A binder for the BetI-type transcriptional repressor C-terminal domain-containing protein from an unclassified Kocuria has to satisfy two kinds of chemistry at once. The site is mostly helical, with leucine, isoleucine and valine side chains lying among glutamates, arginines and histidines. Covering the nonpolar groups is generally favorable, but any polar group that loses its water in the process needs a new partner.

The target sequence, which may be one domain of the full protein, is: MQRATDRIVALPSAGDAQQYALDVLMQLLPLDPHRRAELEVNIALVAEAPALPELVTIRNHAYQQLGEGCTRLVELLTGRPRDEHILHQARRLHALIDGLALHLLMQFPSEDSVWAIEILREELARIASETSA

The starting design is a 94-residue minibinder: KKKKDEKEEENLELLIEAFEVLLKIIKEIPKLSHGGDGDDGERGRRRLERLMRAIRYLVRRMNFLIQWFANLDKYEEELREEEEEEEDDDDDED

Structure prediction before any mutation:
Amino acid sequence: MQRATDRIVALPSAGDAQQYALDVLMQLLPLDPHRRAELEVNIALVAEAPALPELVTIRNHAYQQLGEGCTRLVELLTGRPRDEHILHQARRLHALIDGLALHLLMQFPSEDSVWAIEILREELARIASETSA
Amino acid sequence: KKKKDEKEEENLELLIEAFEVLLKIIKEIPKLSHGGDGDDGERGRRRLERLMRAIRYLVRRMNFLIQWFANLDKYEEELREEEEEEEDDDDDED
Repeated sequence: MQRATDRIVALPSAGDAQQYALDVLMQLLPLDPHRRAELEVNIALVAEAPALPELVTIRNHAYQQLGEGCTRLVELLTGRPRDEHILHQARRLHALIDGLALHLLMQFPSEDSVWAIEILREELARIASETSA
Repeated sequence: KKKKDEKEEENLELLIEAFEVLLKIIKEIPKLSHGGDGDDGERGRRRLERLMRAIRYLVRRMNFLIQWFANLDKYEEELREEEEEEEDDDDDED
């Protein structure tokens, strides 16, 4: 039952791109014990890389696909086709998600994660506001 | 349409690569657990368990990406259709 919520099954039908992006990217954060365990496995996979380089290759491909996902989210938020600026914003967003995830993993499980969600929300809003320039 | 097909092909390739790695690892499992002594066998078993968790994690991650990109394709199509309807509504303004 809890595992059914780990998948991206439903999308916002209201056309709210910021809420869509937030919902998707929160799946990458360790916001519950199951998600924390997943991130711990991902980090441990790096440490075991020399024994199984094929797993590292797949992990690296998945990481690059996450970056592509971030690029598509920035295009969606700004309404602009990708150029150097859009790609830079996507790289910034991807790095932010990784940093937030690491910080949340270093907290005790009882500590509040709201600060990380608010930082992510603020960054998505900032990206979206650049369409007005 | 071509962008959609390329993304779907990339997602399928990613999933196929994950399954190919699973098959290679399964073929190597007997080698990893065959150390001879009981300590080597237990070390091989713990290594196998960690490996299976990593594989399960990667498969889940691949499924997440496949679903995300499929949903994103659908969301982008819905937005495009909404923009076309708004243009038609502007033309019908009486």

The structures, and the direction in which each edit moves binding, are computed predictions that no measurement has confirmed.

In the starting model, the binder's helix 2 makes most of the contact, setting Y57, L58, F64, L65, W68 and Y75 against the target, while its D73 and E76 form salt bridges with target R72. Helix 1 adds a smaller strip that includes L14, V21 and I25. Each mutant is made from the best design so far, the incumbent, and compared with it. Edits always name binder residues.

The first mutant carries A18I in helix 1, where the alanine only grazes target I58. It ranks about level with the starting design, which remains the incumbent. The isoleucine also makes only glancing contact with I58, and elsewhere binder R60 loses its hydrogen bond to target H34. The added hydrocarbon apparently finds little extra surface to cover.

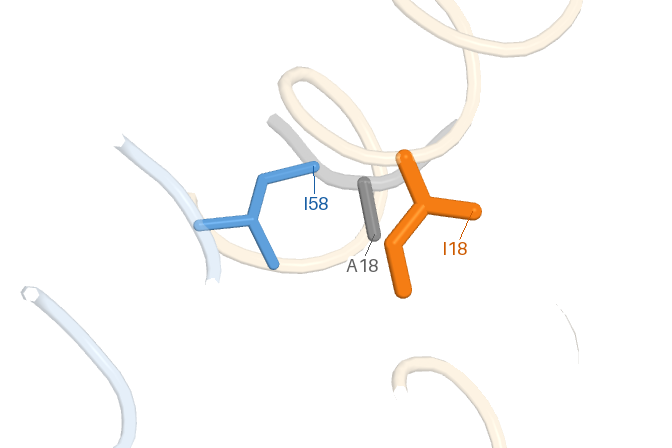
A18I beside target I58, with the old side chain in gray, the new one in orange and the target in blue. Each close-up shows one of several predicted models, with close polar atoms joined by dashes; the text follows the consensus of the predictions, so the two can differ.

N71E/L72Y changes adjacent residues of helix 2. N71 rests on target I8 and hydrogen-bonds to its backbone, while L72 lies against target Y20 and R72. Predicted affinity decreases sharply, and both edits are discarded. The glutamate has no steady partner, and the tyrosine gives up Y20, although it stays on R72 and hydrogen-bonds to that residue's backbone. Binder E76 also loses its salt bridge with target R72. A poorly placed charge, an oversized ring or both could be responsible.

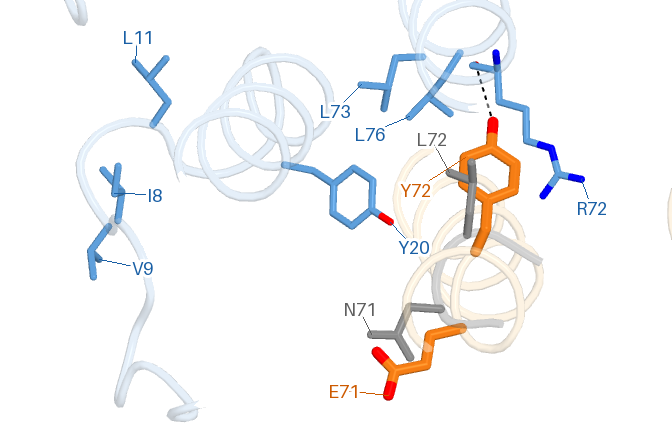
N71E/L72Y with target residues including I8, Y20 and R72.

A18D returns to the helix 1 alanine that brushes target I58. This mutant ranks better and becomes the incumbent. The aspartate fits against target I58 and H61 and forms a hydrogen bond with the histidine. Since isoleucine made no difference here, the likely advantage is a short polar side chain whose carboxylate can accept a hydrogen bond from the imidazole ring.

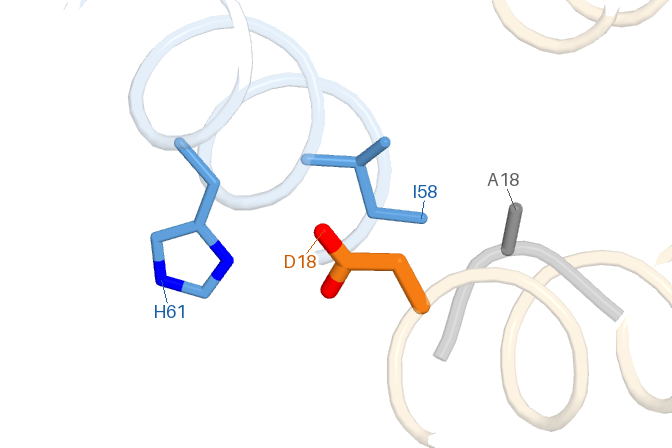
A18D with target I58 and H61.

With D18 in place, V21L/F64W enlarges a residue on each helix. V21 sits against target E54 and I58, and F64 against target Q27 and L28. The ranking hardly moves, so neither edit is kept. Leucine meets the same partners as valine, while tryptophan adds target I8 and V24 and a hydrogen bond to Q27. A broader footprint does not automatically bring higher predicted affinity.

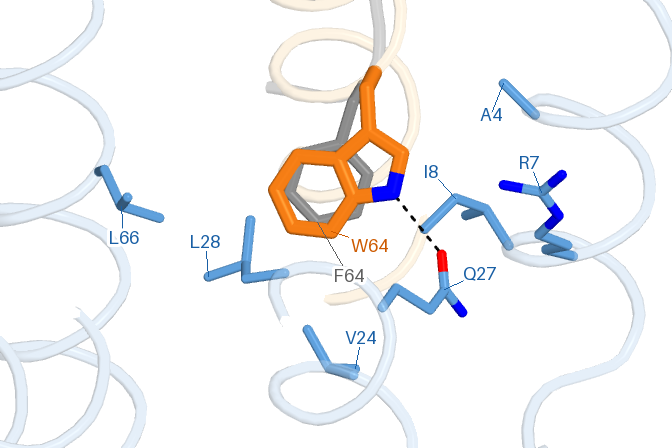
F64W among target residues including I8, V24, Q27 and L28.

W68M/Y75L replaces two aromatic residues of helix 2. W68 contacts target V24, G69 and L73, and Y75 contacts target L11, A14, Y20 and L76. Predicted affinity is essentially unchanged, and the incumbent stays. Methionine reaches the same residues as tryptophan, and leucine holds on to Y20 and L76. This suggests that nonpolar coverage matters more at these positions than the rings themselves.

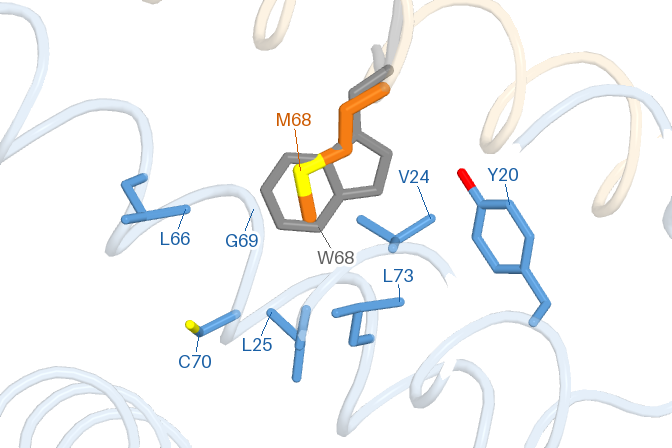
W68M with target residues including V24, G69 and L73.

In R60Y/F64W, both on helix 2, the original arginine forms a salt bridge with target E38 but also lies near the like charge of target R7; the phenylalanine touches target Q27 and L28. The pair ranks about the same and is set aside. Tyrosine settles on target A4, and tryptophan again spreads over more surface and hydrogen-bonds to Q27. Losing an attraction along with a repulsion may leave little net change.

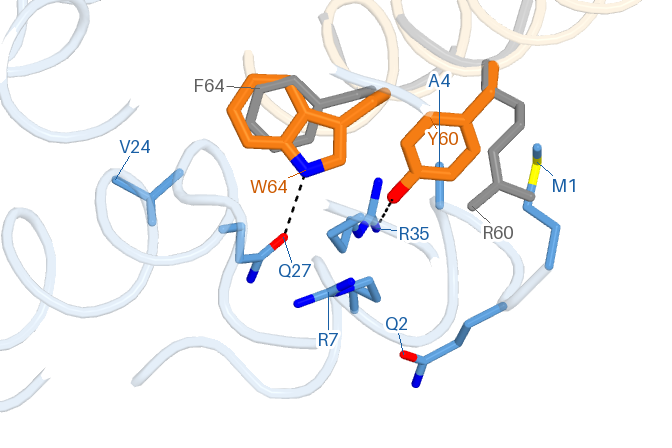
R60Y/F64W with target residues including A4, R7, V24 and Q27.

K74F alters a helix 2 lysine that has no lasting contact with the target. No appreciable change in binding is predicted, and the lysine is retained. Phenylalanine finds no stable partner either, so its ring presumably has nothing to bury itself against.

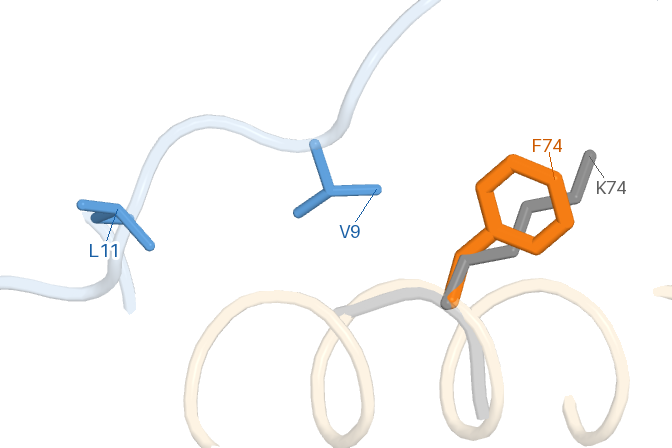
K74F with target V9 and L11.

L14A/Y75M combines an edit in helix 1, where L14 leans on target H61, with one at the tyrosine that covers target L11, A14, Y20 and L76. It ranks alongside the incumbent without replacing it. Alanine leaves H61 and only skims target Q65, while methionine keeps L11, Y20 and L76. The leucine's contact with the histidine appears dispensable, at least in this combination.

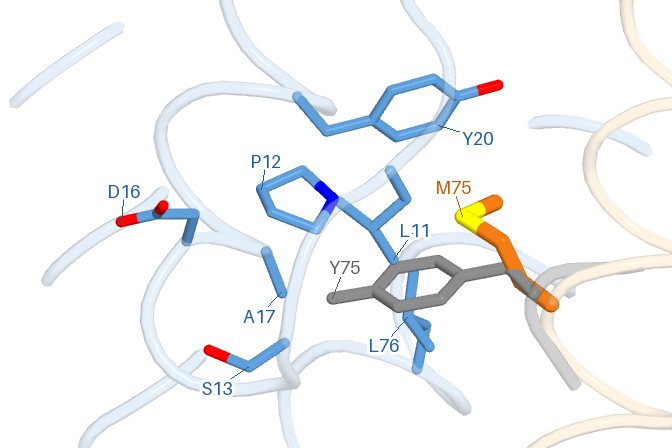
Y75M with target residues including L11, Y20 and L76.

Y75L now appears alone, removing the same ring from target L11, A14, Y20 and L76. Predicted affinity holds steady, and the tyrosine stays. Here leucine contacts L11 and Y20. With no second edit to mask its effect, this is cleaner evidence that a smaller nonpolar side chain can do the job.

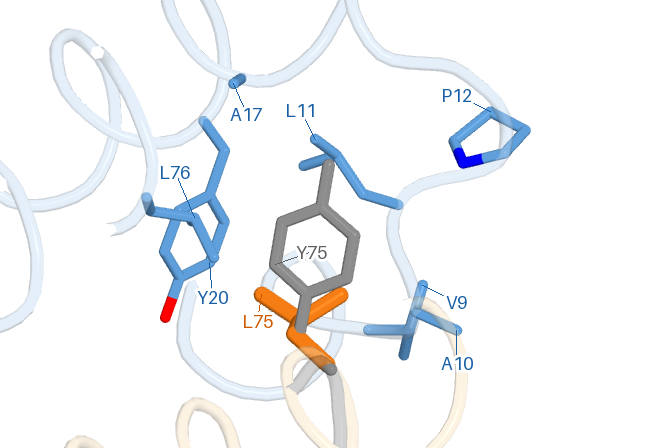
Y75L amid target residues including L11, P12, Y20 and L76.

Near the start of helix 1, K7N replaces a lysine that only just reaches target E68. The mutant ranks much like the incumbent and is not adopted. The shorter, neutral asparagine has no persistent target contact. The lysine's marginal approach to the glutamate was probably worth little.

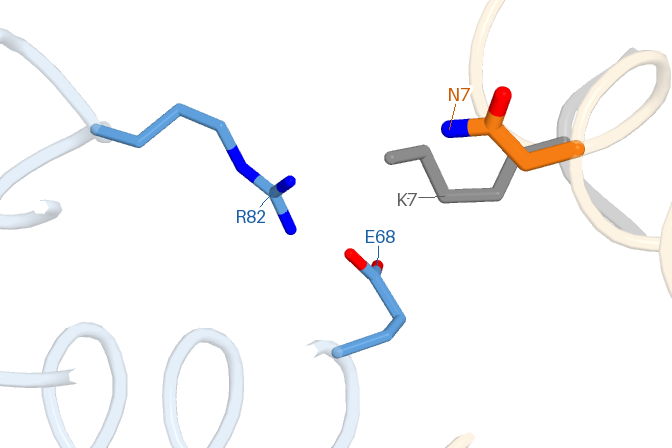
K7N with target E68 and R82.

I25Q/R61M edits both helices. I25 rests on target L55, and R61 lightly touches target L28, A62 and L66. Together the edits are predicted to impair binding severely, and they are dropped. Glutamine makes no steady contact, whereas methionine nestles against L28. It is tempting to blame the lost isoleucine contact, but that also disappeared in W68M/Y75L and R60Y/F64W without a penalty. The contacts alone do not explain a fall this large, and either edit could be the cause.

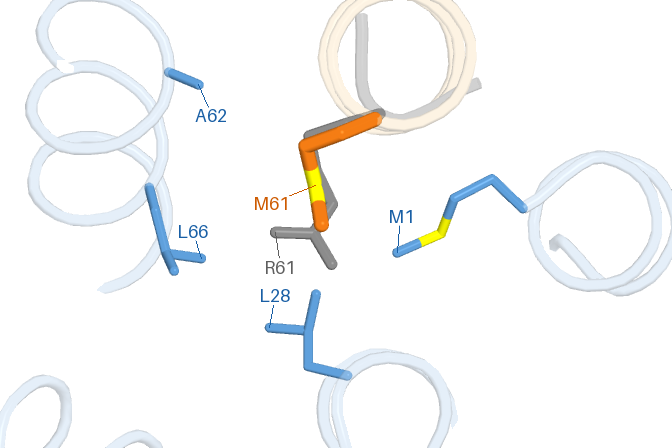
R61M with target M1, L28, A62 and L66.

Far along helix 2, E82L replaces a glutamate that does not consistently reach the target. The predicted effect on binding is negligible, and the incumbent stands. Leucine does not engage the target either, which suggests that this position lies outside the working interface.

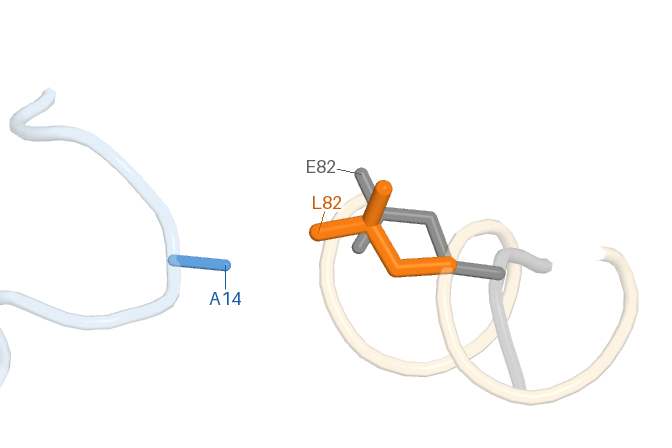
E82L with target A14.

L14F/L65I exchanges two leucines, the first against target H61 and the second, on helix 2, against target A62, Q65 and L66. The result is a near tie in ranking, and neither edit carries forward. Each new side chain keeps its predecessor's partners, so both positions seem to accept a change of nonpolar shape.

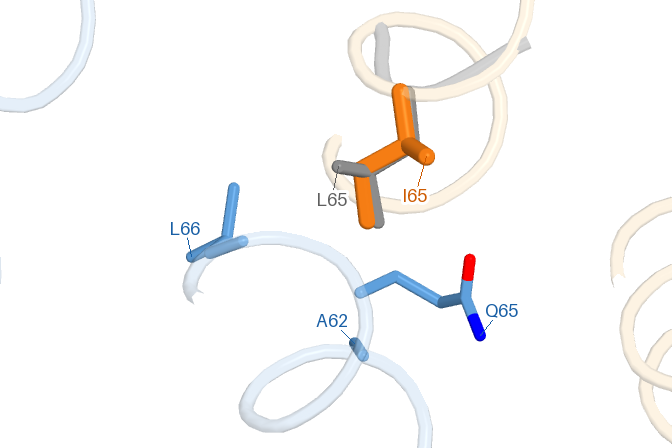
L65I with target A62, Q65 and L66.

L58A shortens a helix 2 leucine that sits among target L45, L55, I58 and R59. Predicted affinity decreases, so the leucine stays. Alanine retains only a faint contact with target I58, and binder L65 loses touch with target L66. A methyl group probably cannot fill the space, leaving a largely hydrophobic patch poorly covered. Because the edit stands alone, the loss can be assigned to this position.

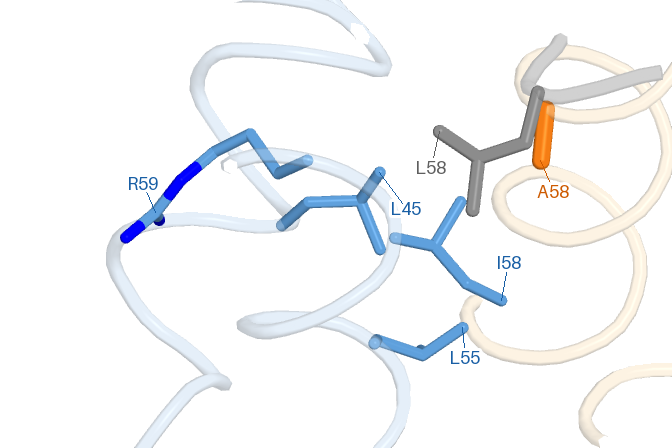
L58A with target L45, L55, I58 and R59.

Q67L/Y75M changes a helix 2 glutamine lying on target I8, together with the tyrosine on target L11, A14, Y20 and L76. The mutant ranks neither better nor worse and is passed over. Leucine has no stable contact, and methionine meets target P12, Y20 and L76. The glutamine's contact has come and gone in other mutants of similar rank, so it likely contributes little.

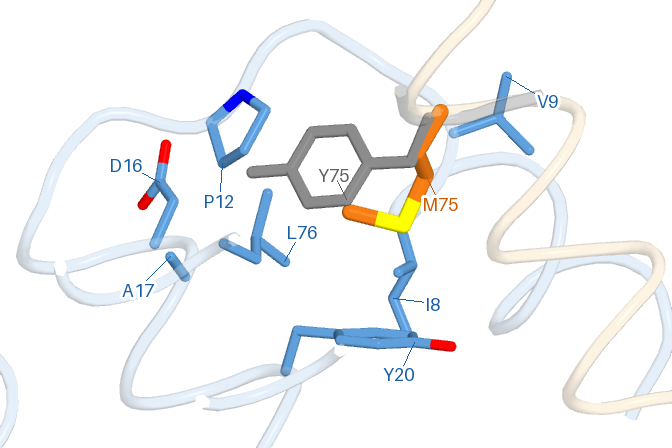
Y75M with target residues including P12, Y20 and L76.

D18T replaces the helix 1 aspartate that contacts target I58 and H61 and hydrogen-bonds to the latter. It ranks worse, and the incumbent keeps D18. Threonine still lies against I58 but no longer engages H61. Alanine, isoleucine and threonine all lack that hydrogen bond, which supports it as the source of aspartate's advantage. Polarity alone seems insufficient: the reach or charge of the carboxylate may be needed.

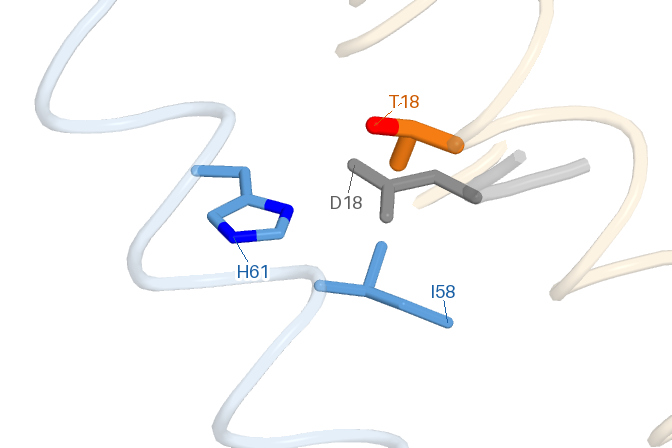
D18T with target I58 and H61.

Y57F removes the hydroxyl from a helix 2 tyrosine that lies across target E38, V41 and N42 and hydrogen-bonds to N42. Predicted affinity scarcely shifts, and the edit is left behind. Phenylalanine preserves the packing without the hydrogen bond. That bond may do little more than repay the cost of taking its partners out of water.

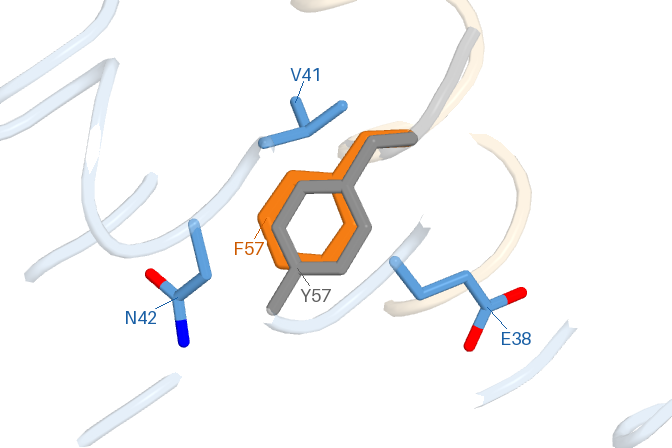
Y57F with target E38, V41 and N42.

L65F puts a ring in place of the leucine against target A62, Q65 and L66. The ranking is about the same, leaving the incumbent in place. Phenylalanine touches the same residues, as isoleucine did. This stretch of target helix appears to accommodate several hydrophobic shapes without preferring one.

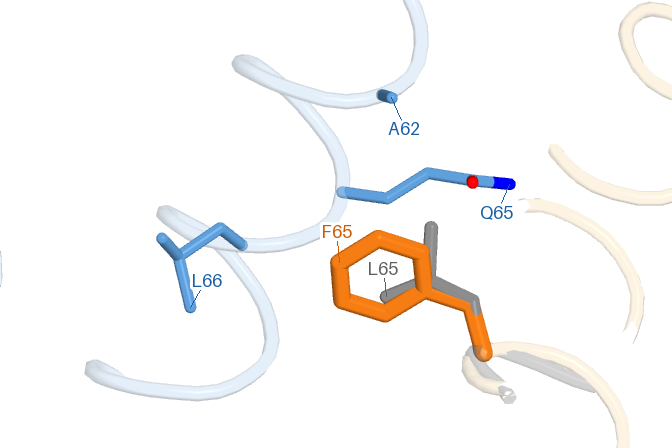
L65F with target A62, Q65 and L66.

K7R/E78K changes the helix 1 lysine at the edge of target E68 and a helix 2 glutamate with no steady target contact. The pair is predicted to improve binding, and this mutant becomes the incumbent. Arginine forms a salt bridge with E68 and lies against target R82 despite their like charges, while binder K78 remains without a partner. The salt bridge is a plausible explanation, since a broad guanidinium group can pair with a carboxylate that lysine only grazed and asparagine missed. However, the charge reversal at position 78 could act at longer range or within the binder, and neither edit is tested alone.

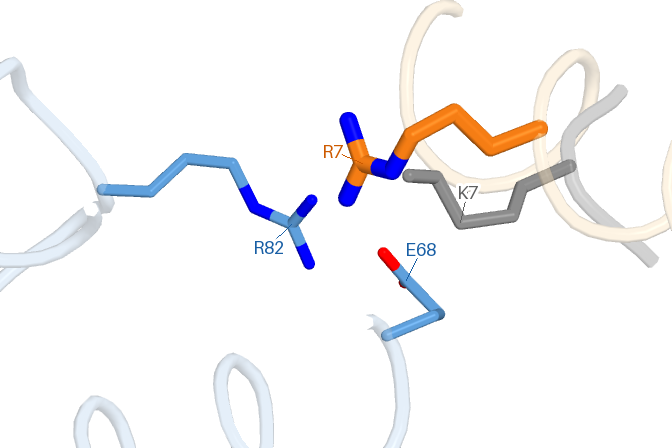
K7R with target E68 and R82.

The best design overall is K7R/A18D/E78K, which ranks far better than the start and has a confidently predicted interface. Its sequence is: KKKKDEREEENLELLIEDFEVLLKIIKEIPKLSHGGDGDDGERGRRRLERLMRAIRYLVRRMNFLIQWFANLDKYEEKLREEEEEEEDDDDDED

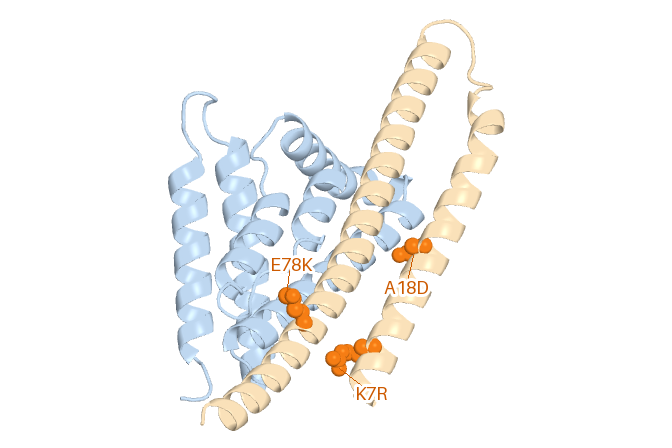
The final complex, with the target in pale blue, the binder in pale orange and the side chains that differ from the start as orange spheres.

For this target, the predictions favor a hydrophobic center on helix 2, supported by well-matched polar groups on helix 1. The clearest preferences are leucine at binder position 58, filling the patch around target L45, L55 and I58, and aspartate at position 18, hydrogen-bonded to target H61. Arginine at position 7, paired with target E68, is favored in combination with lysine at 78. Binder I25, R61, N71 and L72 are best preserved, although the evidence comes from paired edits. The final model also places binder E8, D73 and E76 in salt bridges with target R72, but no edit tests those residues.

Binder positions 57, 64, 65, 68 and 75 tolerate the other hydrophobic side chains tried, with no predicted gain from added bulk, and nonpolar residues at positions 74 and 82 bring nothing. The predictions argue against shrinking binder L58 to alanine, giving up the carboxylate at position 18, or introducing N71E/L72Y or I25Q/R61M.